Scientist: The target is a putative endonuclease from the Rhizobium/Agrobacterium group: MKGYVYILASKRNGTLYTGVTSDLPGRLFEHQNELTPGFTSRYGVKTLVWFDEYDLVTTAITREKTIKKWPRQWKLNLIEENNPEWEDISWHLMGL

The starting nanobody, numbered sequentially along its chain, is: QVQLQESGGGLVQPGGSLRLSCAASGFTFSNFYMSWVRQAPGEGREWVSRITMRSGVTYYADSVKGRFTIARDNVKNTLYLLMDSLKSDDTAVYYCARENFARSPEDGYDYWGQGTQVTVSS

The two are predicted to dock like this:
């Protein structure tokens, strides 16, 4: 079963949320519509700014735990190298 | 400075095999999806294969499934395309391309190599 590690942001250089899921389109729908109470709904953290795909969700969980422990600057570097304008990249998931 | 340099192209007979390489430098190679894209004479560019960042999930165009294998070595910063059972329709310039999240769907590659020619003829 595939897994996804992802980072949401409230805005450029804003509040970050690192997550893991086997269903990234469904999970984003929940975040964007604030269907799950918690951190992202409380701070308006909805924009998909980075993700990676894994063959196994268990491997994705391990990676997500690693990224969550990173210093903020390392997360910013990861995002900005691939997405310097902090654009919403949820369009990459269309057709999934 | 981002650089992508392909090698390993050449002339082969139908049914033959080739291994293409793409040496990457100037960026954190393991943090990018990478693709092979080809262009036959007089044709538009055709996506061939894609590989994800660290886990190496692979995708293939239907025209090459079962014959081509994409791989990456994140230690050597090198992308590969192993091509087996080559056909005349595979004749093209093959490009290594870096995918970028900040691009539109039509232009999802921000850096390209110079290309390597693959020619399949009897």

Colleague: All the structures and binding effects here are computed rather than measured, so they may be mistaken.

Scientist: The first step is A102G, in CDR3. Does that make a better binder?

Colleague: Yes, it's predicted to be better, and it becomes the parent sequence for the next swap. Alanine only grazes the target's Asn82 and Glu87, while glycine also brushes Asn83 and Trp91. Elsewhere, binder Ser55 shifts its hydrogen bond from the backbone of target Glu53 to that of Asp55. These contacts explain little, though glycine's flexibility may help the loop settle.

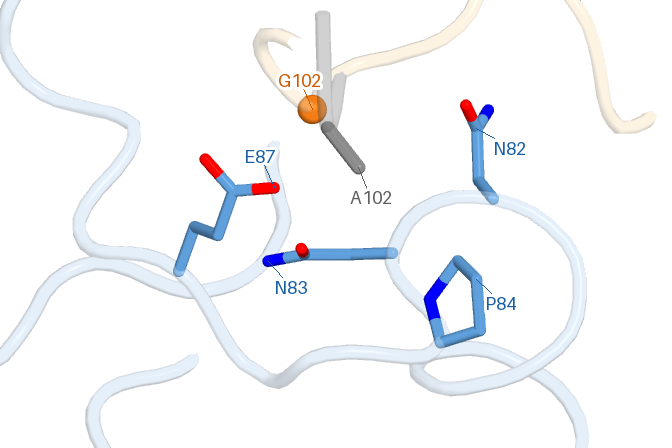
A102G beside target Asn82, Asn83, Pro84 and Glu87, with the old side chain gray, the new one orange and target residues blue. Only one of the repeated predictions is pictured each time, with dashes for its possible hydrogen bonds; the description keeps to bonds found in a majority of the models.

Scientist: Which way does binding move with T52S, in CDR2?

Colleague: Neither way in the prediction, so the parent sequence stays. Threonine hardly reaches target Asp52 and Glu53, whereas serine rests against Glu53 and hydrogen-bonds to its backbone. Binder Tyr33 gains contacts with target Phe51 and Glu53, but binder Thr28 loses its backbone hydrogen bond to target Glu81, which may offset them.

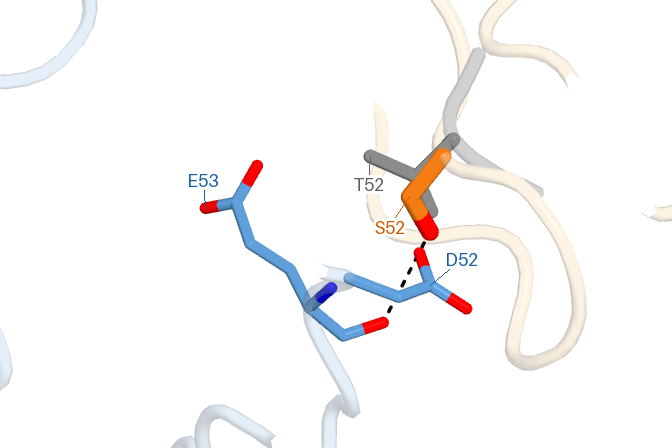
T52S beside target Asp52 and Glu53.

Scientist: Do T28H, T52S and S104I together improve recognition of the target?

Colleague: Yes, predicted recognition improves, and all three join the parent sequence. In CDR1, His28 lies against target Glu81 and hydrogen-bonds to it, though without threonine's backbone bond. Binder Ser52 and Tyr33 gain the same contacts as before. In CDR3, Ile104 brushes target Glu87, where serine had no lasting contact, and binder Phe101 loses a backbone bond to target Asn82. T52S alone is neutral, and no single swap can take the credit.

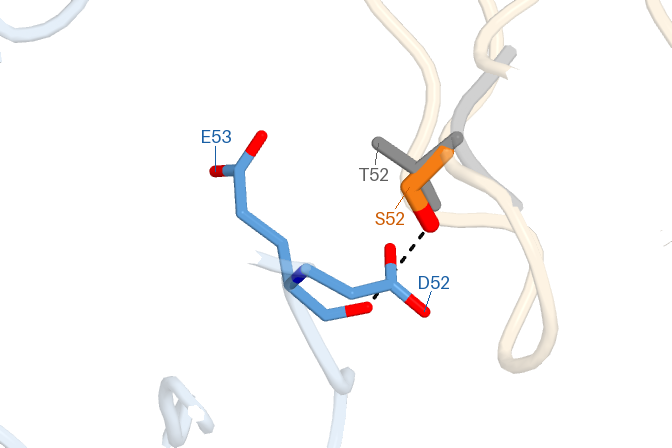
T52S, one of the three swaps, with target Asp52 and Glu53.

Scientist: Does S52G push affinity up or down?

Colleague: Far down, by prediction, so serine stays. Glycine gives up both the packing against target Glu53 and the bond to its backbone. Binder Tyr33 also comes away from target Phe51, and binder Arg54 from target Tyr54. Since threonine and serine both serve, a small hydroxyl-bearing side chain may help position the surrounding residues.

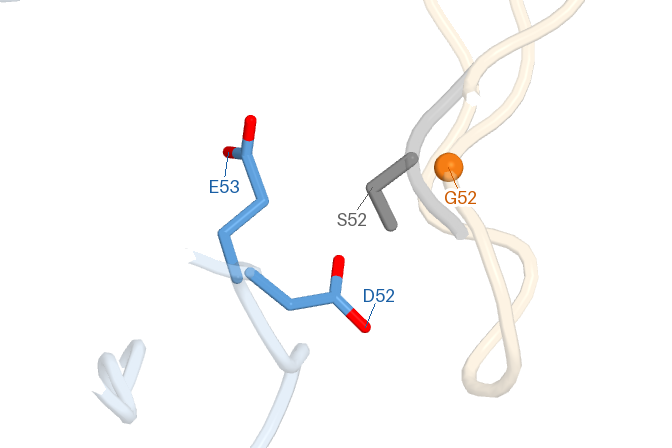
S52G near target Asp52 and Glu53.

Scientist: Is the S55K version, also in CDR2, a better binder than the parent sequence?

Colleague: No, it's predicted to be much poorer and is dropped. Serine sits against target Tyr54 and hydrogen-bonds to both the backbone and side chain of Asp55. Lysine holds no stable contact, and binder Tyr33 and Ser52 lose their bonds to the backbone of target Glu53. A positive charge beside aspartate looks attractive, but lysine is probably too long to use it.

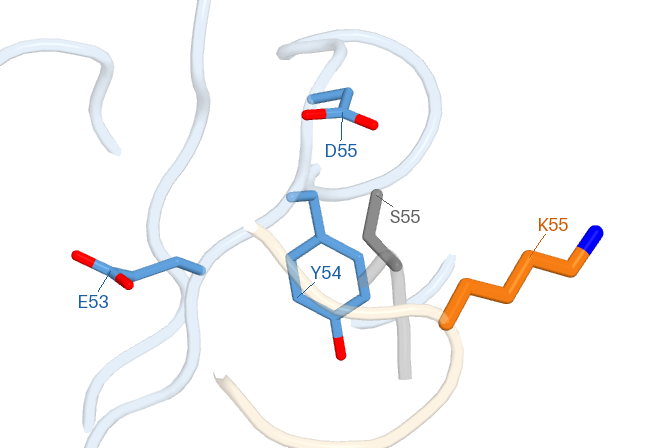
S55K with target Glu53, Tyr54 and Asp55.

Scientist: In which direction does binding go with F32P, S52A and Y59N?

Colleague: Sharply downward in the prediction, so none is kept. In the parent sequence, Phe32 covers target Glu81 and Asn82, Ser52 bonds to the backbone of target Glu53, and Tyr59 bonds to target Lys2 and Glu53. The variant can't be placed reliably on the target. Removing two rings and the serine hydroxyl could undermine CDR1 and CDR2 together, but the effects can't be separated.

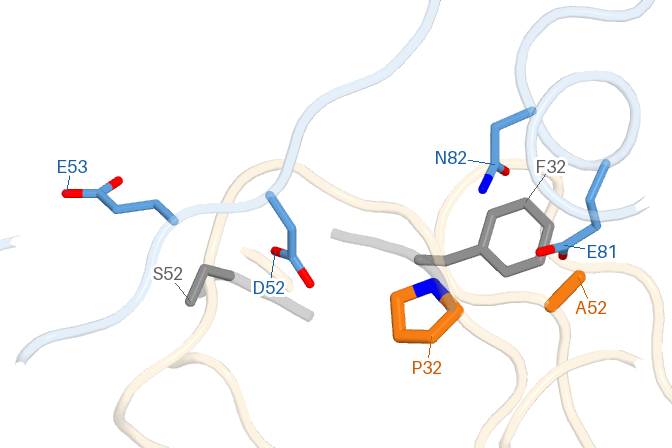
F32P and S52A with target Asp52, Glu53, Glu81 and Asn82.

Scientist: Does R50Y, in CDR2, improve recognition?

Colleague: No, predicted recognition worsens greatly, and arginine stays. It only skims target Glu53, yet the tyrosine variant has no dependable binding arrangement, so contacts don't explain the loss. Arginine may complement this acidic patch or support the binder's own loops.

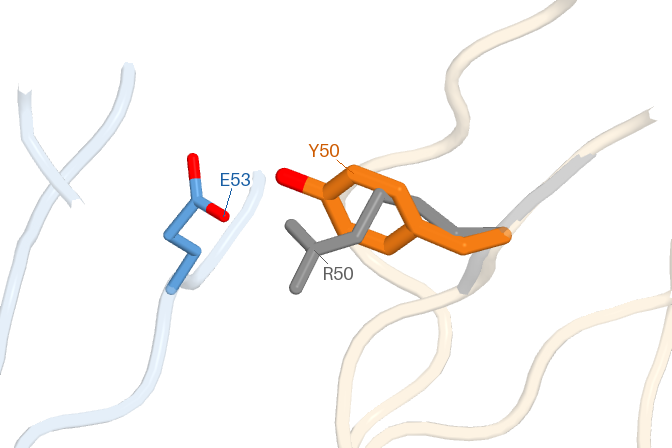
R50Y near target Glu53, with the variant overlaid on the parent's pose.

Scientist: Does R103K, in CDR3, raise or lower affinity?

Colleague: Neither, it seems: predicted affinity is about level, and the parent sequence stands. Arginine lies against target Glu87, making a salt bridge and a backbone hydrogen bond, while lysine merely grazes target Trp91. Those interactions may be worth little here, as often happens when water competes for charged groups.

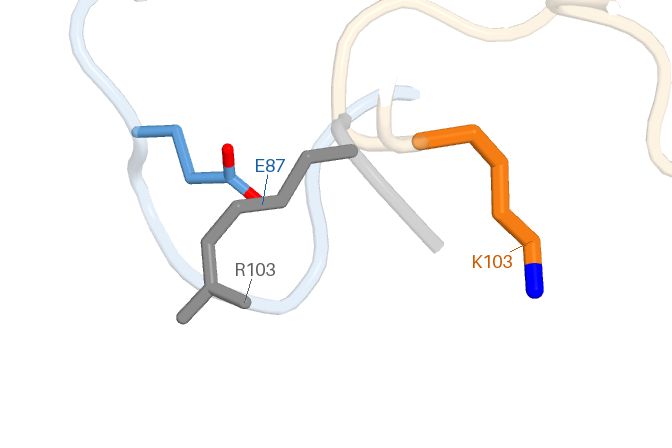
R103K beside target Glu87.

Scientist: Does F32Y, in CDR1, give a better binder?

Colleague: No, it's modelled as poorer, so phenylalanine remains. Both rings lie against target Glu81 and Asn82. Binder His28 loses its packing with Glu81, while binder Tyr59 picks up target Leu96. That doesn't clearly account for the decline, although the added hydroxyl may be awkward to accommodate.

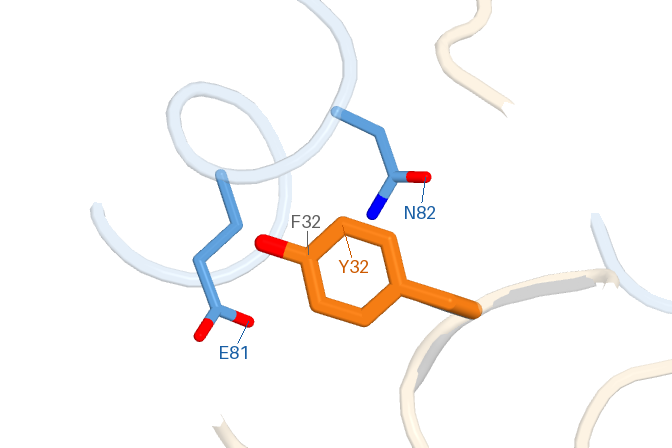
F32Y with target Glu81 and Asn82.

Scientist: And which way does binding shift with F32T?

Colleague: Steeply downward, as computed, and the swap is discarded. Threonine just reaches target Asn82, where phenylalanine covers both it and Glu81. Binder Asn31 loses its backbone bond to Asn82, and contacts with target Asp55 and Glu87 thin out too. Taken with tyrosine, this suggests the site prefers a large, wholly nonpolar ring.

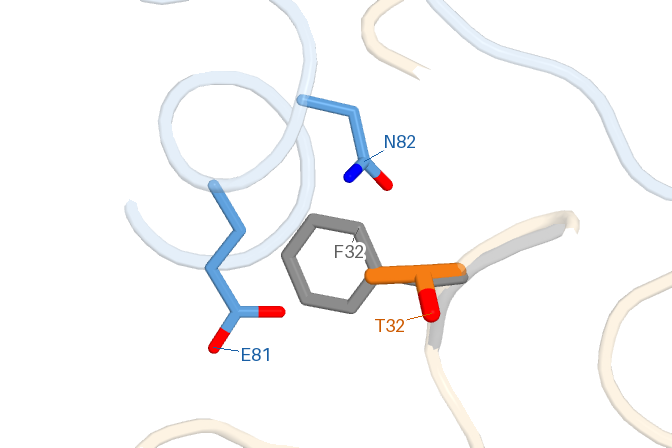
F32T with target Glu81 and Asn82.

Scientist: Does S55R help the binder recognize the target?

Colleague: No, recognition is predicted to be far worse, so serine is retained. Arginine leans on target Tyr54 and Thr59 but lacks serine's hydrogen bonds to Asp55. Binder Arg54 loses its backbone bond to target Asp52, and binder Tyr33 loses contacts with target Phe51 and Glu53. As with lysine, a long side chain seems to disturb the close fit along this strand.

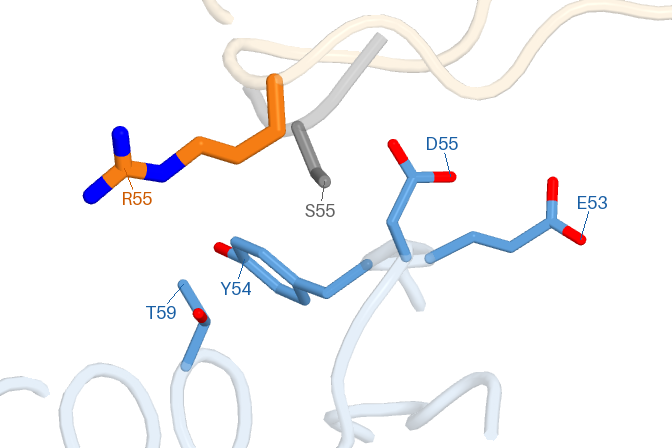
S55R among target Glu53, Tyr54, Asp55 and Thr59.

Scientist: Does Y33K, in CDR1, send affinity up or down?

Colleague: Down, by a large predicted margin, and tyrosine stays. It rests on target Phe51 and Glu53 and hydrogen-bonds to the backbone and side chain of Glu53. Lysine makes no persistent contact. A flexible charged chain apparently can't replace a rigid ring that both packs and holds a hydroxyl in place.

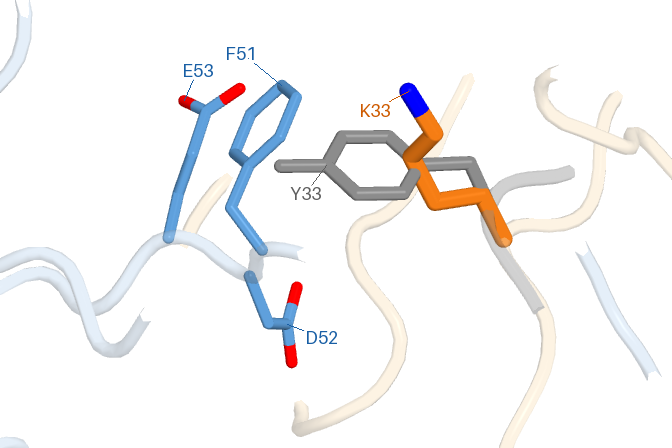
Y33K beside target Phe51, Asp52 and Glu53.

Scientist: Is F101L, in CDR3, a better binder than the parent sequence?

Colleague: No, they're predicted to be on par, so the swap isn't adopted. Phenylalanine nestles among target Trp50, Phe51, Asn82, Ile89 and His92. Leucine keeps that packing except with His92, and preserves the backbone hydrogen bonds to Asn82 and His92. Although binder His28 and Asn100 each lose a contact, this largely hydrophobic pocket seems to accept either bulky nonpolar side chain.

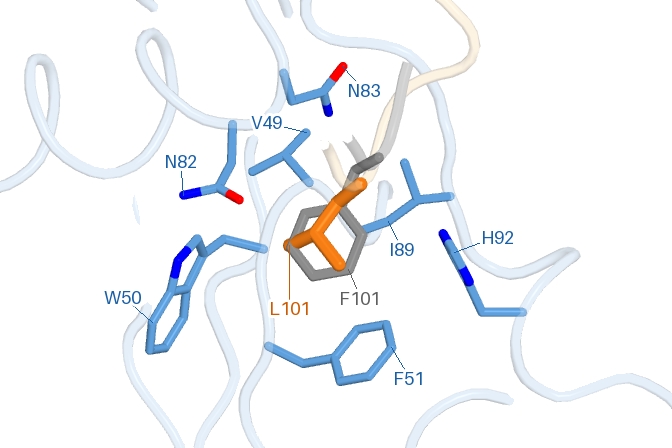
F101L among target Val49, Trp50, Phe51, Asn82, Asn83, Ile89 and His92.

Scientist: What direction does binding take with F32M, F101P and G102V?

Colleague: Predicted binding deteriorates severely, and all three are left behind. No trustworthy complex emerges, so the new contacts are unknown. Methionine removes the ring lying on target Glu81 and Asn82, proline lacks both the bulk and the backbone NH of binder Phe101, and valine restricts the loop near target Glu87. Any of these could contribute.

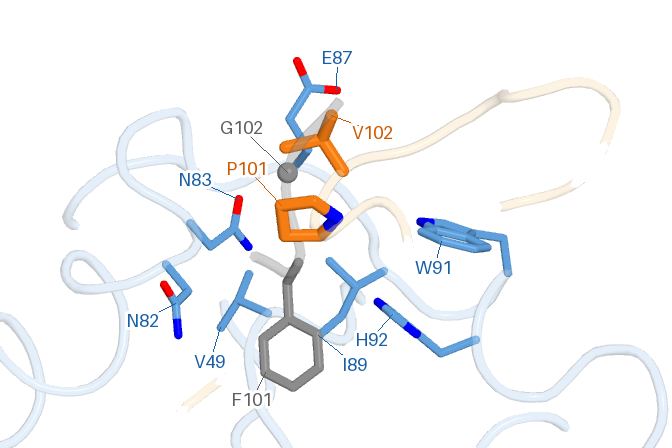
F101P and G102V with target Val49, Asn82, Asn83, Glu87, Ile89, Trp91 and His92.

Scientist: Does N100T, in CDR3, bring improved recognition?

Colleague: Yes, modelled recognition improves, and Thr100 enters the parent sequence. Asparagine and threonine both hydrogen-bond to the backbone of target Asn82, and binder His28 actually loses its packing against target Glu81, so the contacts don't explain the gain. Branched threonine may steady the loop while keeping the bond.

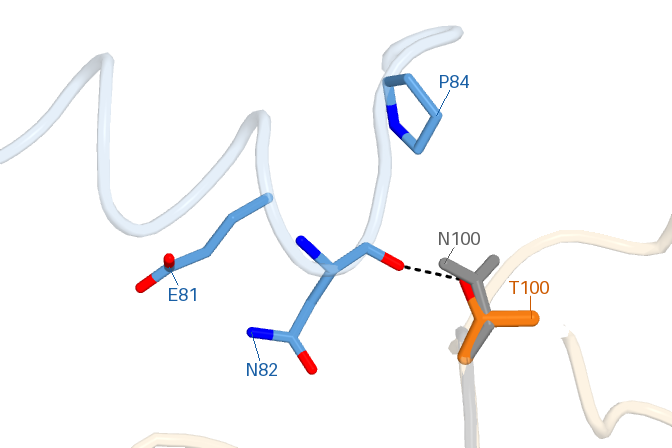
N100T near target Glu81, Asn82 and Pro84.

Scientist: Is affinity pushed up or down by V57N, in CDR2?

Colleague: Down, in the prediction, so valine is kept. It spans target Glu53, Tyr54 and Asp55, whereas asparagine engages only Glu53, albeit with a hydrogen bond. Binder Tyr33 and Ser52 also lose their bonds to that glutamate's backbone. The new polar contact probably fails to repay what it displaces.

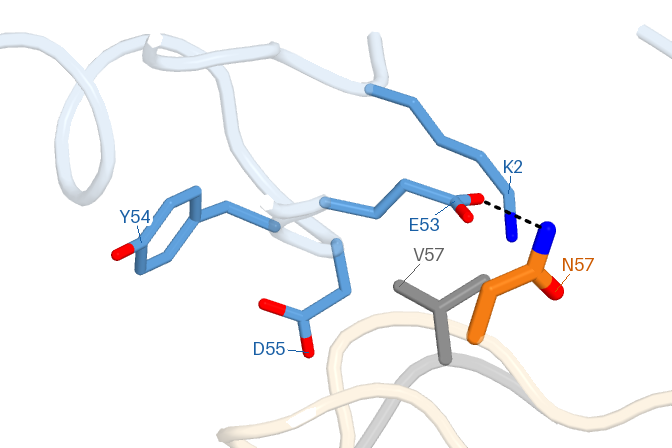
V57N with target Lys2, Glu53, Tyr54 and Asp55.

Scientist: Does Y59R, further along CDR2, make a better binder?

Colleague: No, the two are expected to bind about equally, and tyrosine remains. It hydrogen-bonds to target Lys2 and Glu53 and lies against Glu53. Arginine forms a salt bridge with Glu53 but brings its positive charge close to Lys2, so attraction and repulsion may cancel.

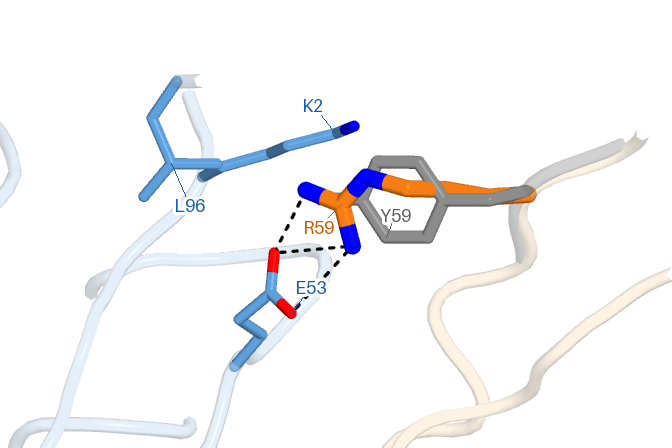
Y59R beside target Lys2, Glu53 and Leu96.

Scientist: Which way do R50Y, S55N and G102N together move binding?

Colleague: Far downward, as predicted, so the parent sequence is unchanged. The variant's placement is too uncertain to read contacts from. R50Y is very damaging alone and could be enough. Asparagine might also upset binder position 55's bonds to target Asp55, or crowd CDR3 near target Trp91, but neither swap is isolated.

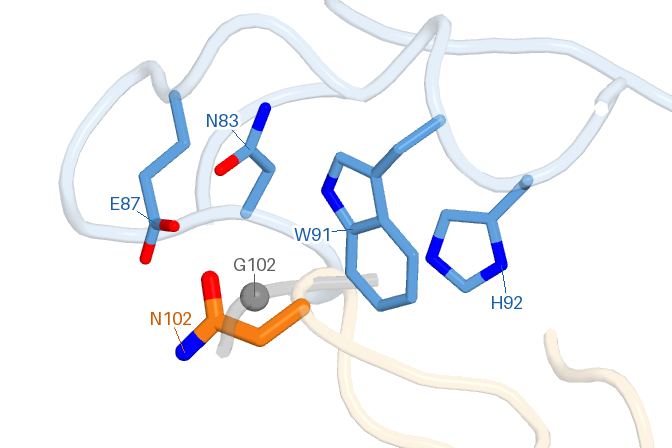
G102N near target Asn83, Glu87, Trp91 and His92, with the variant overlaid on the parent's pose.

Scientist: Does R54Q, in CDR2, take affinity up or down?

Colleague: Neither direction, the prediction suggests, so arginine stays. Both residues lie against target Tyr54 and Arg63 and bond through their backbone to target Asp52. Glutamine removes the positive charge next to Arg63 without benefit, which implies that the repulsion costs little.

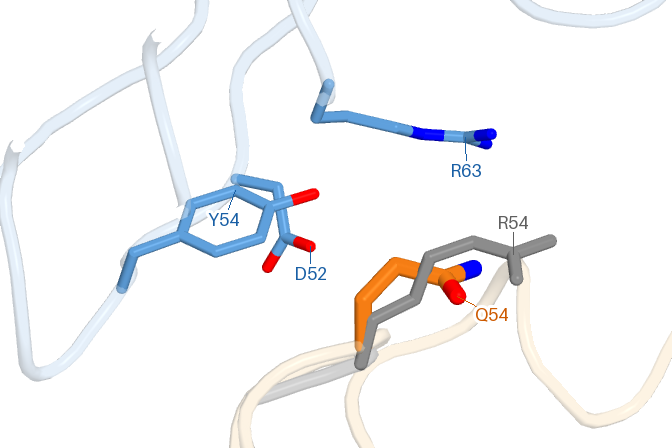
R54Q with target Asp52, Tyr54 and Arg63.

Scientist: Which design ranks best overall?

Colleague: The one carrying T28H, T52S, N100T, A102G and S104I, which is predicted to bind far better than the start, with a confidently modelled interface. Its sequence is: QVQLQESGGGLVQPGGSLRLSCAASGFHFSNFYMSWVRQAPGEGREWVSRISMRSGVTYYADSVKGRFTIARDNVKNTLYLLMDSLKSDDTAVYYCARETFGRIPEDGYDYWGQGTQVTVSS

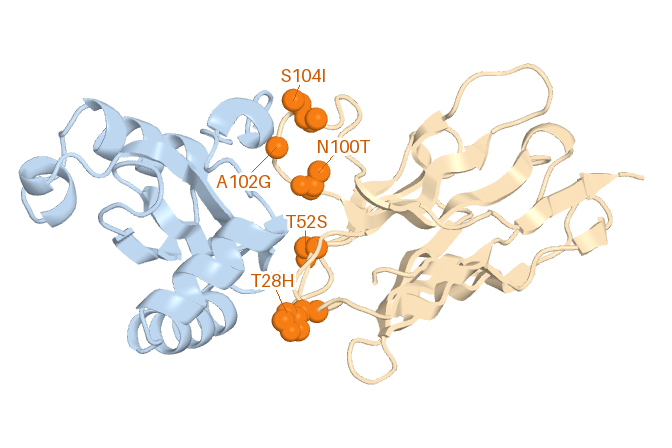
The whole final complex, with the target pale blue, the binder pale orange and side chains that differ from the start as orange spheres.

Scientist: So what does this target want from a binder?

Colleague: The predictions favor a close, hydrogen-bonded fit along the target's stretch from Trp50 to Asp55. On the binder, that means tyrosine at 33, serine or threonine at 52, serine at 55 and nonpolar valine at 57, with the backbones of Met53 and Arg54 bonding to target Asp52. Binder Arg50 is worth keeping despite its slight contact.

Around target Glu81, Asn82 and the neighboring hydrophobic pocket, they favor a binder with phenylalanine at 32, threonine at 100, phenylalanine or leucine at 101 and glycine at 102. Binder His28 and Ile104 are supported only as a set with Ser52, while R54Q, Y59R and R103K are tolerated.

They disfavor long positive side chains at binder position 55 and lysine at 33, however acidic the target surface looks. They also argue against tyrosine at 50, glycine at 52, and more polar replacements at 32 or 57.